# Residue replacements in a minibinder against an MpsC domain protein

The target was the Na+-translocating membrane potential-generating system MpsC domain-containing protein from Paenibacillus, possibly a single domain of it.

Target sequence: MIGKEGWDIEIKDLERELAKLASRIRKDFTERGPVDTRVSIMNHFIILKFTAKFTKPEAFMLEHMQSHSSQIFAEYKVKLALMMREDFNPVFSYINMGLKIEDIETTFFGHDFAEQITVFKMNKDVEVLLKNDEINMP

Starting minibinder sequence: NIAFELVWQNIVALRRLRRGEHDAATRALLRRIRRQIEDLRANAAASGVSEESIDALTDYFGEVVALQ

Computed backbone of the complex, before any changes:
Amino acid sequence: MIGKEGWDIEIKDLERELAKLASRIRKDFTERGPVDTRVSIMNHFIILKFTAKFTKPEAFMLEHMQSHSSQIFAEYKVKLALMMREDFNPVFSYINMGLKIEDIETTFFGHDFAEQITVFKMNKDVEVLLKNDEINMP
Amino acid sequence: NIAFELVWQNIVALRRLRRGEHDAATRALLRRIRRQIEDLRANAAASGVSEESIDALTDYFGEVVALQ
């Protein structure tokens, strides 16, 4: 029977593999990939953090949306989250066929909005799936 | 809002081309982006968009089209 330290290692392994996949997926819609990609798994939540410069189109959007930036930026975040859902659905289905995204949020932090955070709320507790050996490692 | 639409369409086009999707839908998207940049340039003063910004978008779009 795997002890606590054993499945903690499996969580770190899953986080590492997801970070590799997330970096490749994020690179598909930028001229450069992220400088850094981190993944944290906590119960039903899978949290992605990308450190990357805004793309030239994103920078153009910010330059020309100053007077309405909060509303238009909110729309951009919604569209980006939908794209992230589309790209990550196959990954999560591979990990566990019944693992589905219940909700998703994407937003930006940091200087020049260089930190993108995407949070997936899953329909199942991913740590429980790991404890039960119900994860297919991507 | 032309600025948001232009940004989003460029992102979608890049993603499709990097995935090898060179179909009619992608070509239609590229034509729409080209038309919108042309419209921005023709109406630069009214849009409040600098010629430098339009040139940067044109160059970036050229790089996207090169992936075809």

All structures and binding outcomes described here were computed by a prediction model, and none was measured.

## 1. L14Y+R19V

Both replacements fell in helix 1 of the binder. The starting design, which served as the first baseline, had no reliable placement on the target, so L14 and R19 had no assignable partners. The predicted effect of L14Y+R19V on binding was detrimental. The mutant could not be placed reliably either, leaving no contacts to explain the decline.

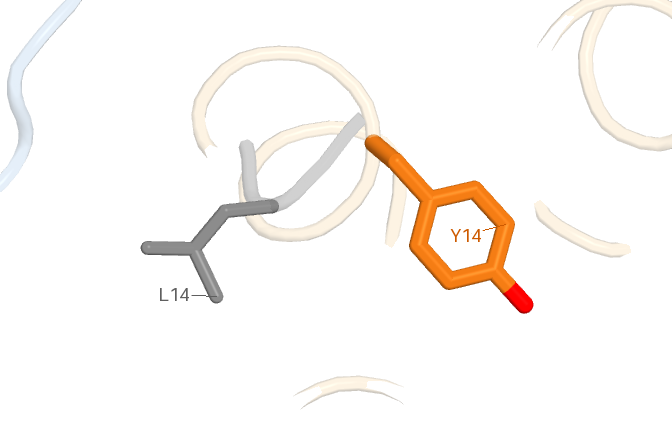
L14Y, with the old binder laid onto the new pose, the old side chain gray and the new one orange; target residues, blue in close-ups, are too distant to be drawn. Only one of the repeated predictions is pictured each time, with dashes for its possible hydrogen bonds; a bond that most other predictions lack is treated as absent in the text.

## 2. V7I+I11M+Y60D

This mutant altered two aliphatic residues in binder helix 1 and exchanged an aromatic ring in helix 3 for a carboxylate. None of the original residues had established contacts. By the model's reckoning, V7I+I11M+Y60D was a weaker binder than the baseline. Its position on the target remained uncertain, and no individual replacement could be blamed.

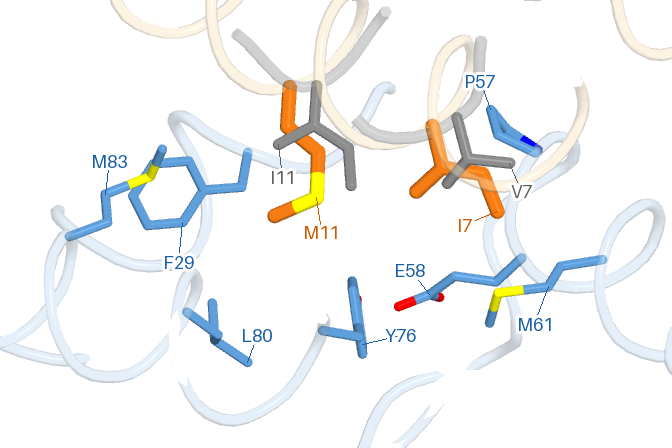
V7I and I11M, with target F29, P57, E58, M61, Y76, L80 and M83.

## 3. L6M+N10L

Binder L6 and N10, a turn apart in helix 1, likewise had no known partners. Under L6M+N10L, interaction with the target was predicted to be essentially unaffected. M6 grazed target F60 and L10 grazed target P57, contacts perhaps too marginal to matter. The starting design remained the baseline.

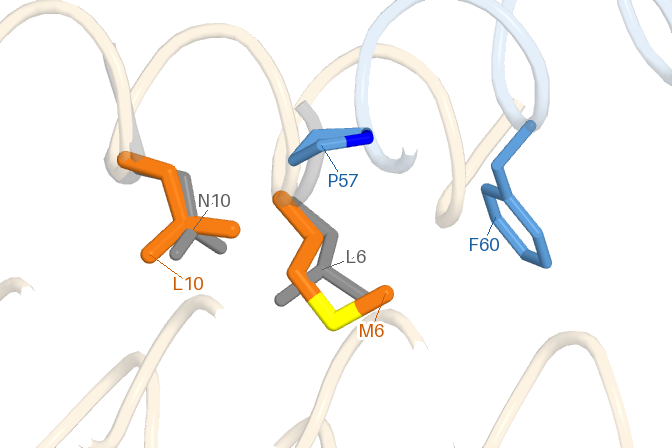
L6M and N10L, with target P57 and F60.

## 4. N1D+L14G

An acid replaced the binder's N-terminal asparagine, and glycine replaced L14 in helix 1. Neither original residue had a defined contact. N1D+L14G was predicted to bind more tightly than the baseline, and both replacements were carried forward.

The binder now adopted a defined pose, with D1 brushing target H68 and I72, and G14 brushing target D28. Removing the leucine may have let the helix approach the target, consistent with the poorer result of the bulky Y14 mutant. Aspartate can also stabilize the start of a helix, however, and neither replacement was tested alone.

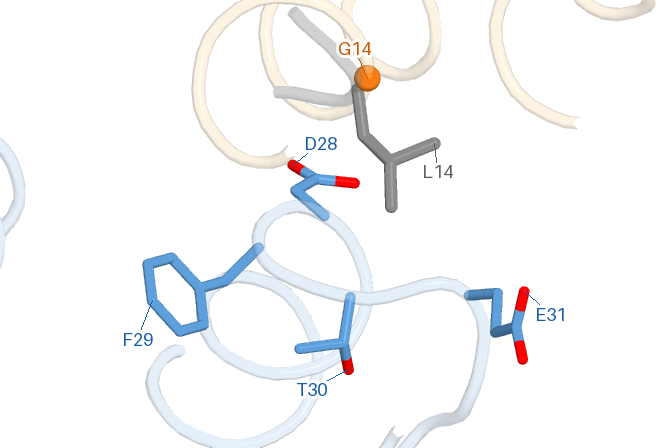
L14G, with target D28, F29, T30 and E31.

## 5. R15K+R18F

In helix 1, binder R15 lay against target D28, F29 and M83 and formed a salt bridge with D87. Binder R18 contacted target D28, T30 and E31 and hydrogen-bonded to the T30 backbone. Introduced into the baseline, R15K+R18F produced a large loss in predicted binding.

The model could no longer place the binder reliably. Lysine keeps the charge but lacks arginine's broad guanidinium group, while phenylalanine offers neither charge nor a side-chain hydrogen bond. Either change could have weakened the hold on this acidic patch.

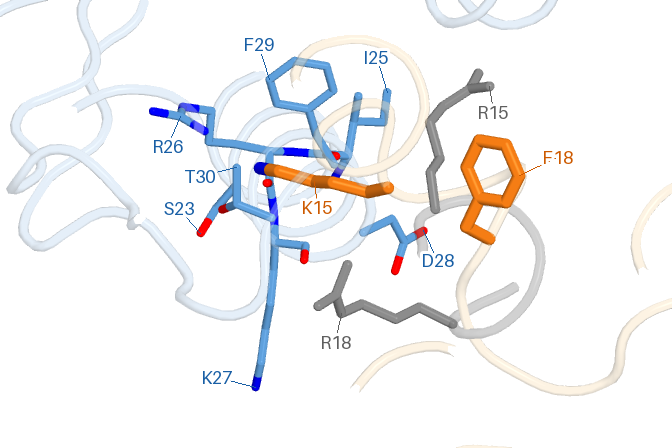
R15K and R18F, with the mutant laid onto the earlier design's pose, near target S23, I25, R26, K27, D28, F29 and T30.

## 6. V7L+Y60F

Binder V7, in helix 1, rested on target P57, F60 and M61, and binder Y60, in helix 3, on target P57. The computed effect of V7L+Y60F on binding was neutral, and the baseline was retained.

L7 met target E58, M61 and M65, while the binder's new F60 met target P57 and E58. Elsewhere, binder F4 moved from target M61 to M65, binder E52 and L57 gained contacts, and binder W8 and I11 lost target F29 and P57, respectively. The interface appeared to have traded one packing arrangement for a comparable one.

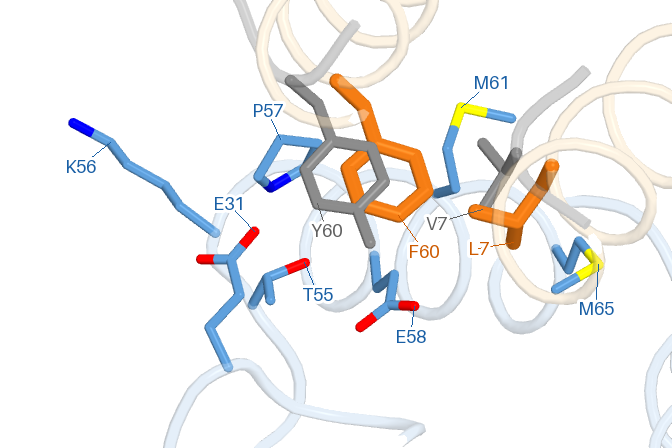
V7L and Y60F, with target E31, T55, K56, P57, E58, M61 and M65.

## 7. N10P+A56G

Neither binder N10, in helix 1, nor A56, in helix 3, touched the target consistently. In the model's estimate, N10P+A56G was a stronger binder than the baseline, which it replaced.

P10 made no lasting contact, and G56 only skimmed target K56. However, binder A3, L6 and V7 gained packing against target H64, F60 and Y76, respectively. Binder F4 left target M61, and binder E5 lost both a salt bridge to target K79 and an unfavorable proximity to E75. Proline and glycine usually destabilize helices, so the benefit may have come indirectly, from a reseating of the binder.

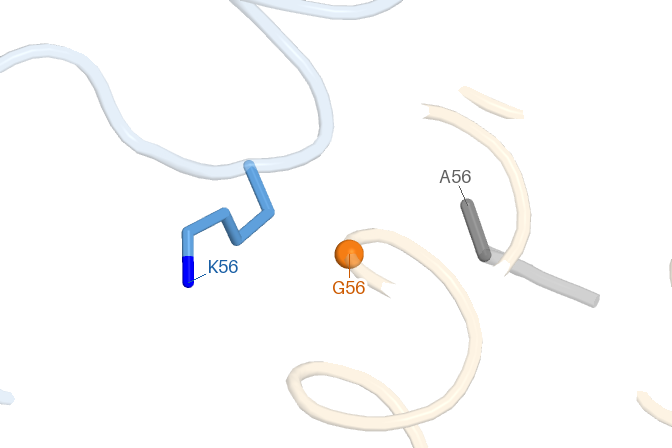
A56G, with target K56.

## 8. R19Y

Binder R19, in helix 1, formed a salt bridge with target D87. With R19Y, interaction with the target was predicted to be disfavored. Tyrosine made only glancing contact with target D28 and D87, and binder I11 lost its packing against target P57. A neutral ring was probably a poor substitute for a cation beside these acids.

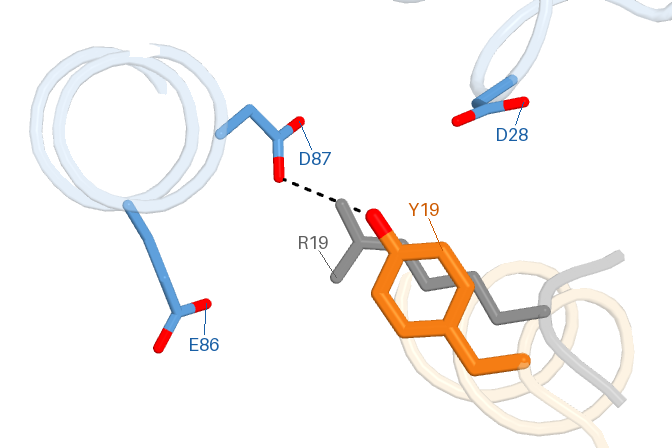
R19Y, with target D28, E86 and D87.

## 9. D1Y+R18L

Binder D1 lightly touched target H64, while binder R18 lay against target D28 and hydrogen-bonded to its backbone. D1Y+R18L was predicted to bind more loosely than the baseline. Y1 merely brushed target I72, and L18 kept the packing against D28 without the hydrogen bond. As with F18, the loss of a donor was a plausible cause, although both mutants carried a second replacement.

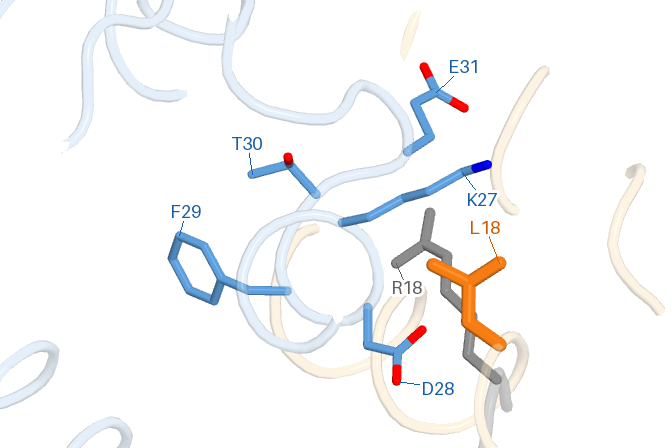
R18L, with target K27, D28, F29, T30 and E31.

## 10. R19E

This replacement reversed the charge of binder R19, the salt-bridge partner of target D87. In the baseline background, R19E produced a loss in predicted binding. E19 made no persistent contact, and binder R18 lost its packing against target D28. Repulsion from target E86 and D87 was possible, but the missing salt bridge offered an explanation that also covered Y19.

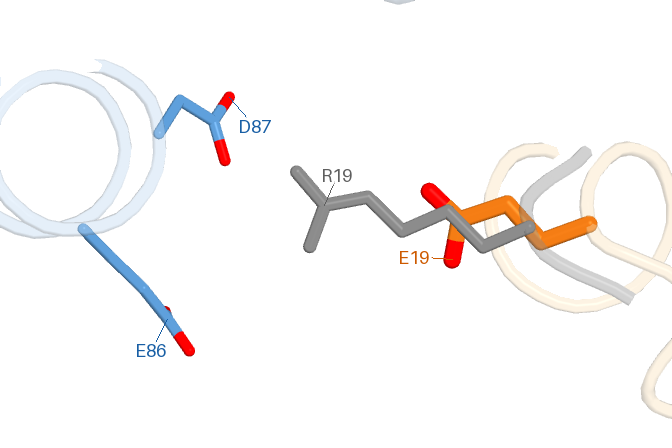
R19E, with target E86 and D87.

## 11. D1K+V49K

Lysines replaced binder D1, which skimmed target H64, and V49, which reached target F60 from the loop before helix 3. The modelled effect of D1K+V49K on binding was detrimental.

Neither lysine engaged the target steadily, and binder S50 lost its backbone and side-chain hydrogen bonds to target E63. Valine may have anchored the loop against the aromatic ring, holding the neighboring serine in place, though D1K could also have contributed.

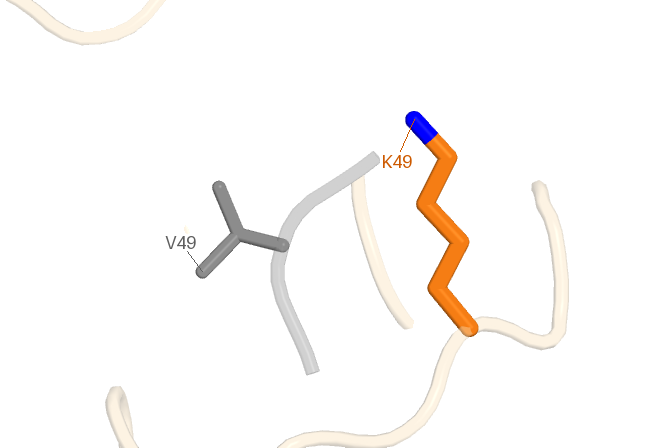
V49K, with the old binder laid onto the new pose and no target residue near enough to be drawn.

## 12. R15W

Binder R15 lay against target M83 and formed salt bridges with E86 and D87. By the model's reckoning, R15W was a far weaker binder than the baseline. No dependable pose remained. This single replacement marked position 15 as an anchor, probably because arginine both packs through its aliphatic stem and pairs with the acids, which a bulky, neutral indole cannot do.

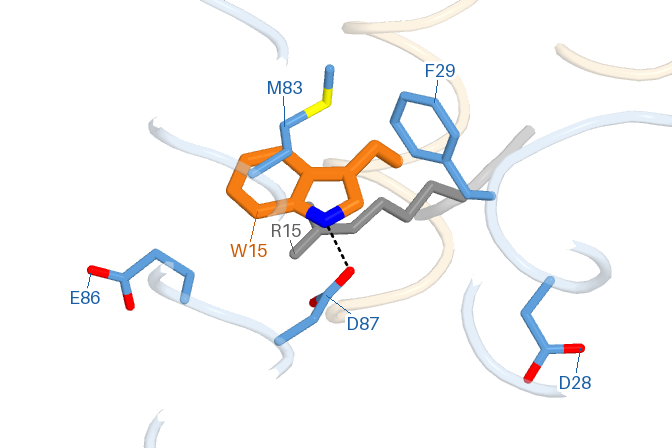
R15W, with target D28, F29, M83, E86 and D87.

## 13. A3Y+R19K

At opposite ends of helix 1, binder A3 contacted target H64 and binder R19 paired with target D87. Under A3Y+R19K, interaction with the target was expected to be disfavored.

Y3 reached target F60 as well as H64, and K19 preserved the salt bridge, so the contacts did not explain the decline. Tyrosine may have been too large, or lysine a less effective partner than arginine.

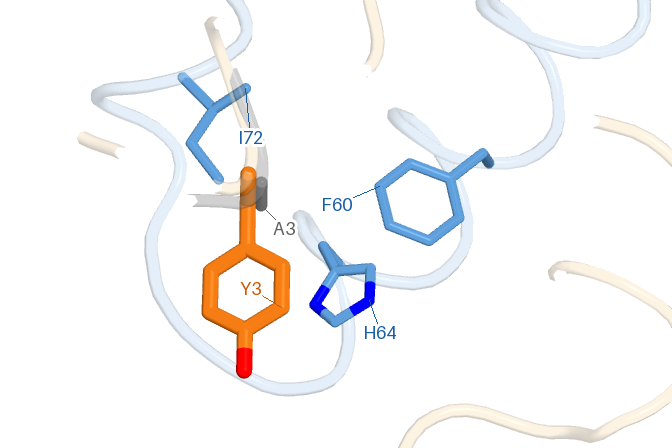
A3Y, with target F60, H64 and I72.

## 14. D1L+L40W

Binder D1 grazed target H64, and binder L40, in helix 2, rested on target F60. The prediction for D1L+L40W was looser binding than the baseline.

L1 had no stable partner, while W40 stayed on target F60. Binder R19, S53 and E63 gained contacts with target D28, F60 and K56, respectively, but binder A3, F4 and L6 lost theirs with target H64, I72 and F60. The larger ring may have displaced the start of helix 1, or removing D1 may have loosened it.

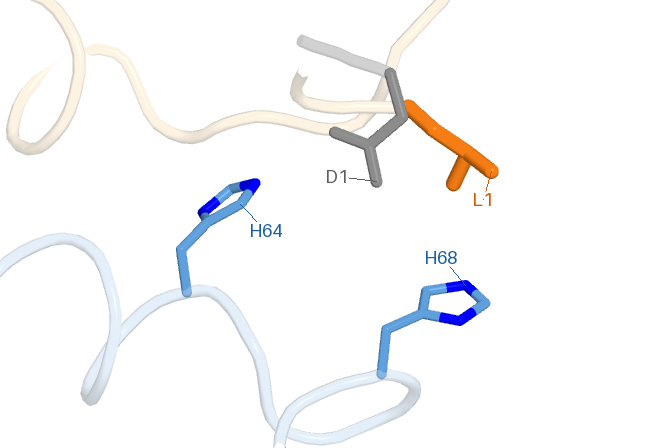
D1L, with target H64 and H68.

## 15. I11L

Binder I11, midway along helix 1, sat among target F29, P57 and Y76. Introduced into the baseline, I11L produced a gain in predicted binding and was carried forward.

L11 kept those partners and added target T55. Leucine has the same volume as isoleucine but branches farther from the backbone, which probably fitted this largely hydrophobic pocket better. It is also more readily accommodated in a helix.

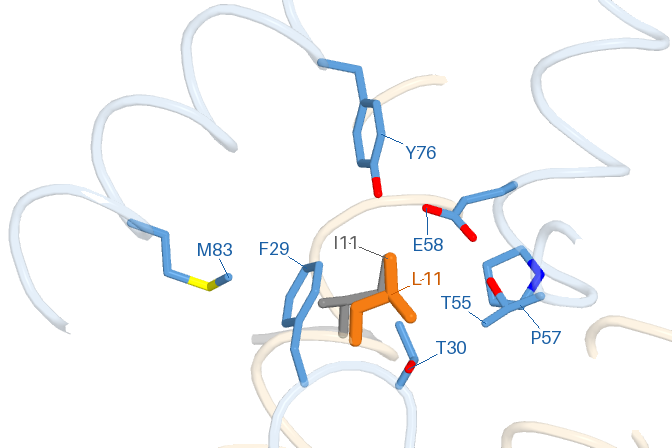
I11L, with target F29, T30, T55, P57, E58, Y76 and M83.

## 16. P10N+L11I+G56P

This mutant restored the binder's original residues at positions 10 and 11 and put proline into helix 3. Binder P10 had skimmed target P57, L11 had contacted target F29, T55, P57 and Y76, and G56 had brushed target K56. The predicted effect of P10N+L11I+G56P on binding was strongly detrimental.

N10 made no steady contact, I11 lacked target T55, and P56 still brushed target K56. Binder V7 and W8 lost target Y76 and F29, respectively. Binder R18 shifted from target E31 to T30, and binder E63 gained a salt bridge to target K56. Reversing I11L probably accounted for part of the loss, and P56 may have distorted its helix.

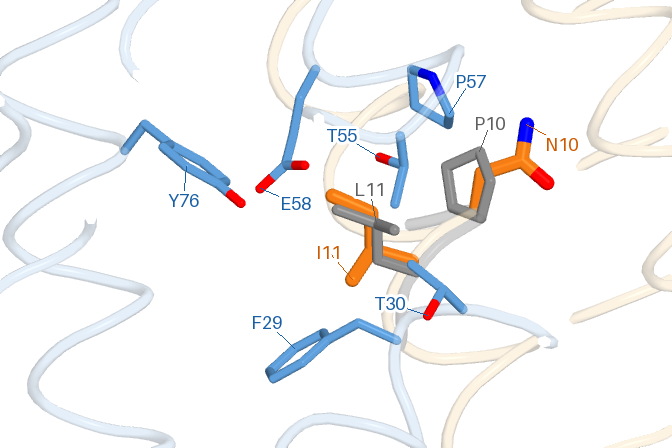
L11I and P10N, with target F29, T30, T55, P57, E58 and Y76.

## 17. R16A+Q36R+A44P

Binder R16 in helix 1, Q36 in helix 2 and A44 in the following loop all lacked consistent target contacts. By the model's reckoning, R16A+Q36R+A44P was a stronger binder than the baseline, and all three replacements were kept.

The new residues did not engage the target steadily either. Instead, binder R19 gained packing against target D28, binder V49 reached target E63, and the backbone of binder S47 hydrogen-bonded to target H64. P44 may have stiffened the loop in a useful conformation, but the individual contributions were not resolved.

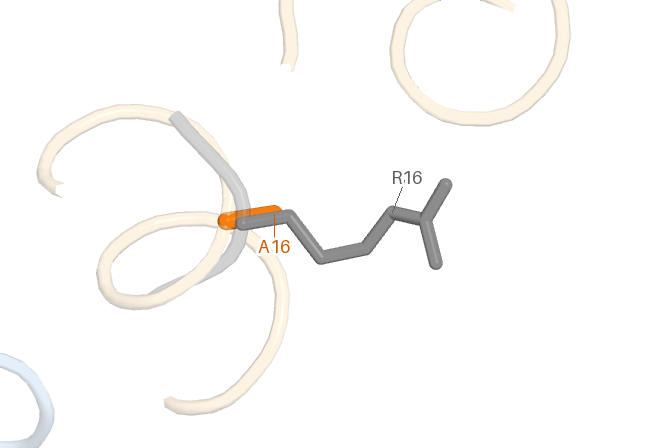
R16A, with no target residue close enough to be drawn.

## Final design and target preferences

The best design was mutant 17, which differed from the start by N1D+N10P+I11L+L14G+R16A+Q36R+A44P+A56G. It had a confidently modelled interface and was predicted to bind far better than the starting design.

Final minibinder sequence: DIAFELVWQPLVAGRALRRGEHDAATRALLRRIRRRIEDLRANPAASGVSEESIDGLTDYFGEVVALQ

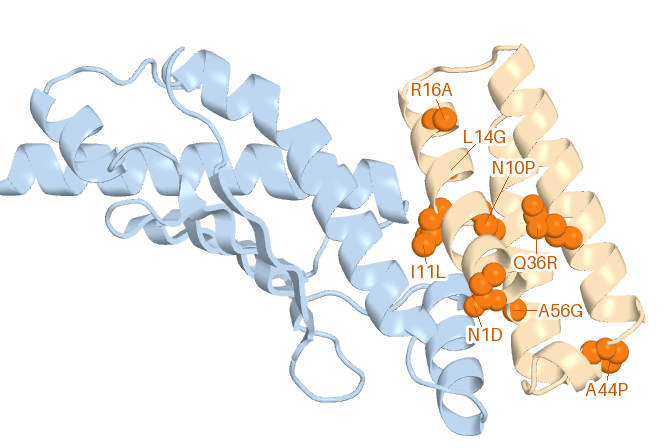
The final complex, with the target pale blue, the binder pale orange and side chains that differ from the start as orange spheres.

The predictions favored a hydrophobic face on binder helix 1, with F4, V7, W8 and L11 gathered around target Y76 and extending to F29, P57, M61, I72 and M83. Leucine was preferred to isoleucine at position 11. Binder L6, L40, V49 and L57 surrounded target F60, and binder Y60 covered target T55, K56 and P57.

Beside this surface, the predictions favored arginines at binder positions 15, 18 and 19, facing target D28, E31 and D87, with R15 apparently the most sensitive. The binder loop from S47 to S50, together with S53, supplied hydrogen bonds to target E63, H64 and S67. Binder D1, P10, G14, P44 and G56 belonged to successive improvements, but none was tested alone, and D1 ended near the like charge of target E75.

The model disfavored aromatic or acidic replacements within the arginine cluster. With less certainty, because other replacements accompanied them, it also argued against bulky rings at binder positions 3, 14 and 40, lysine at 49 and proline at 56.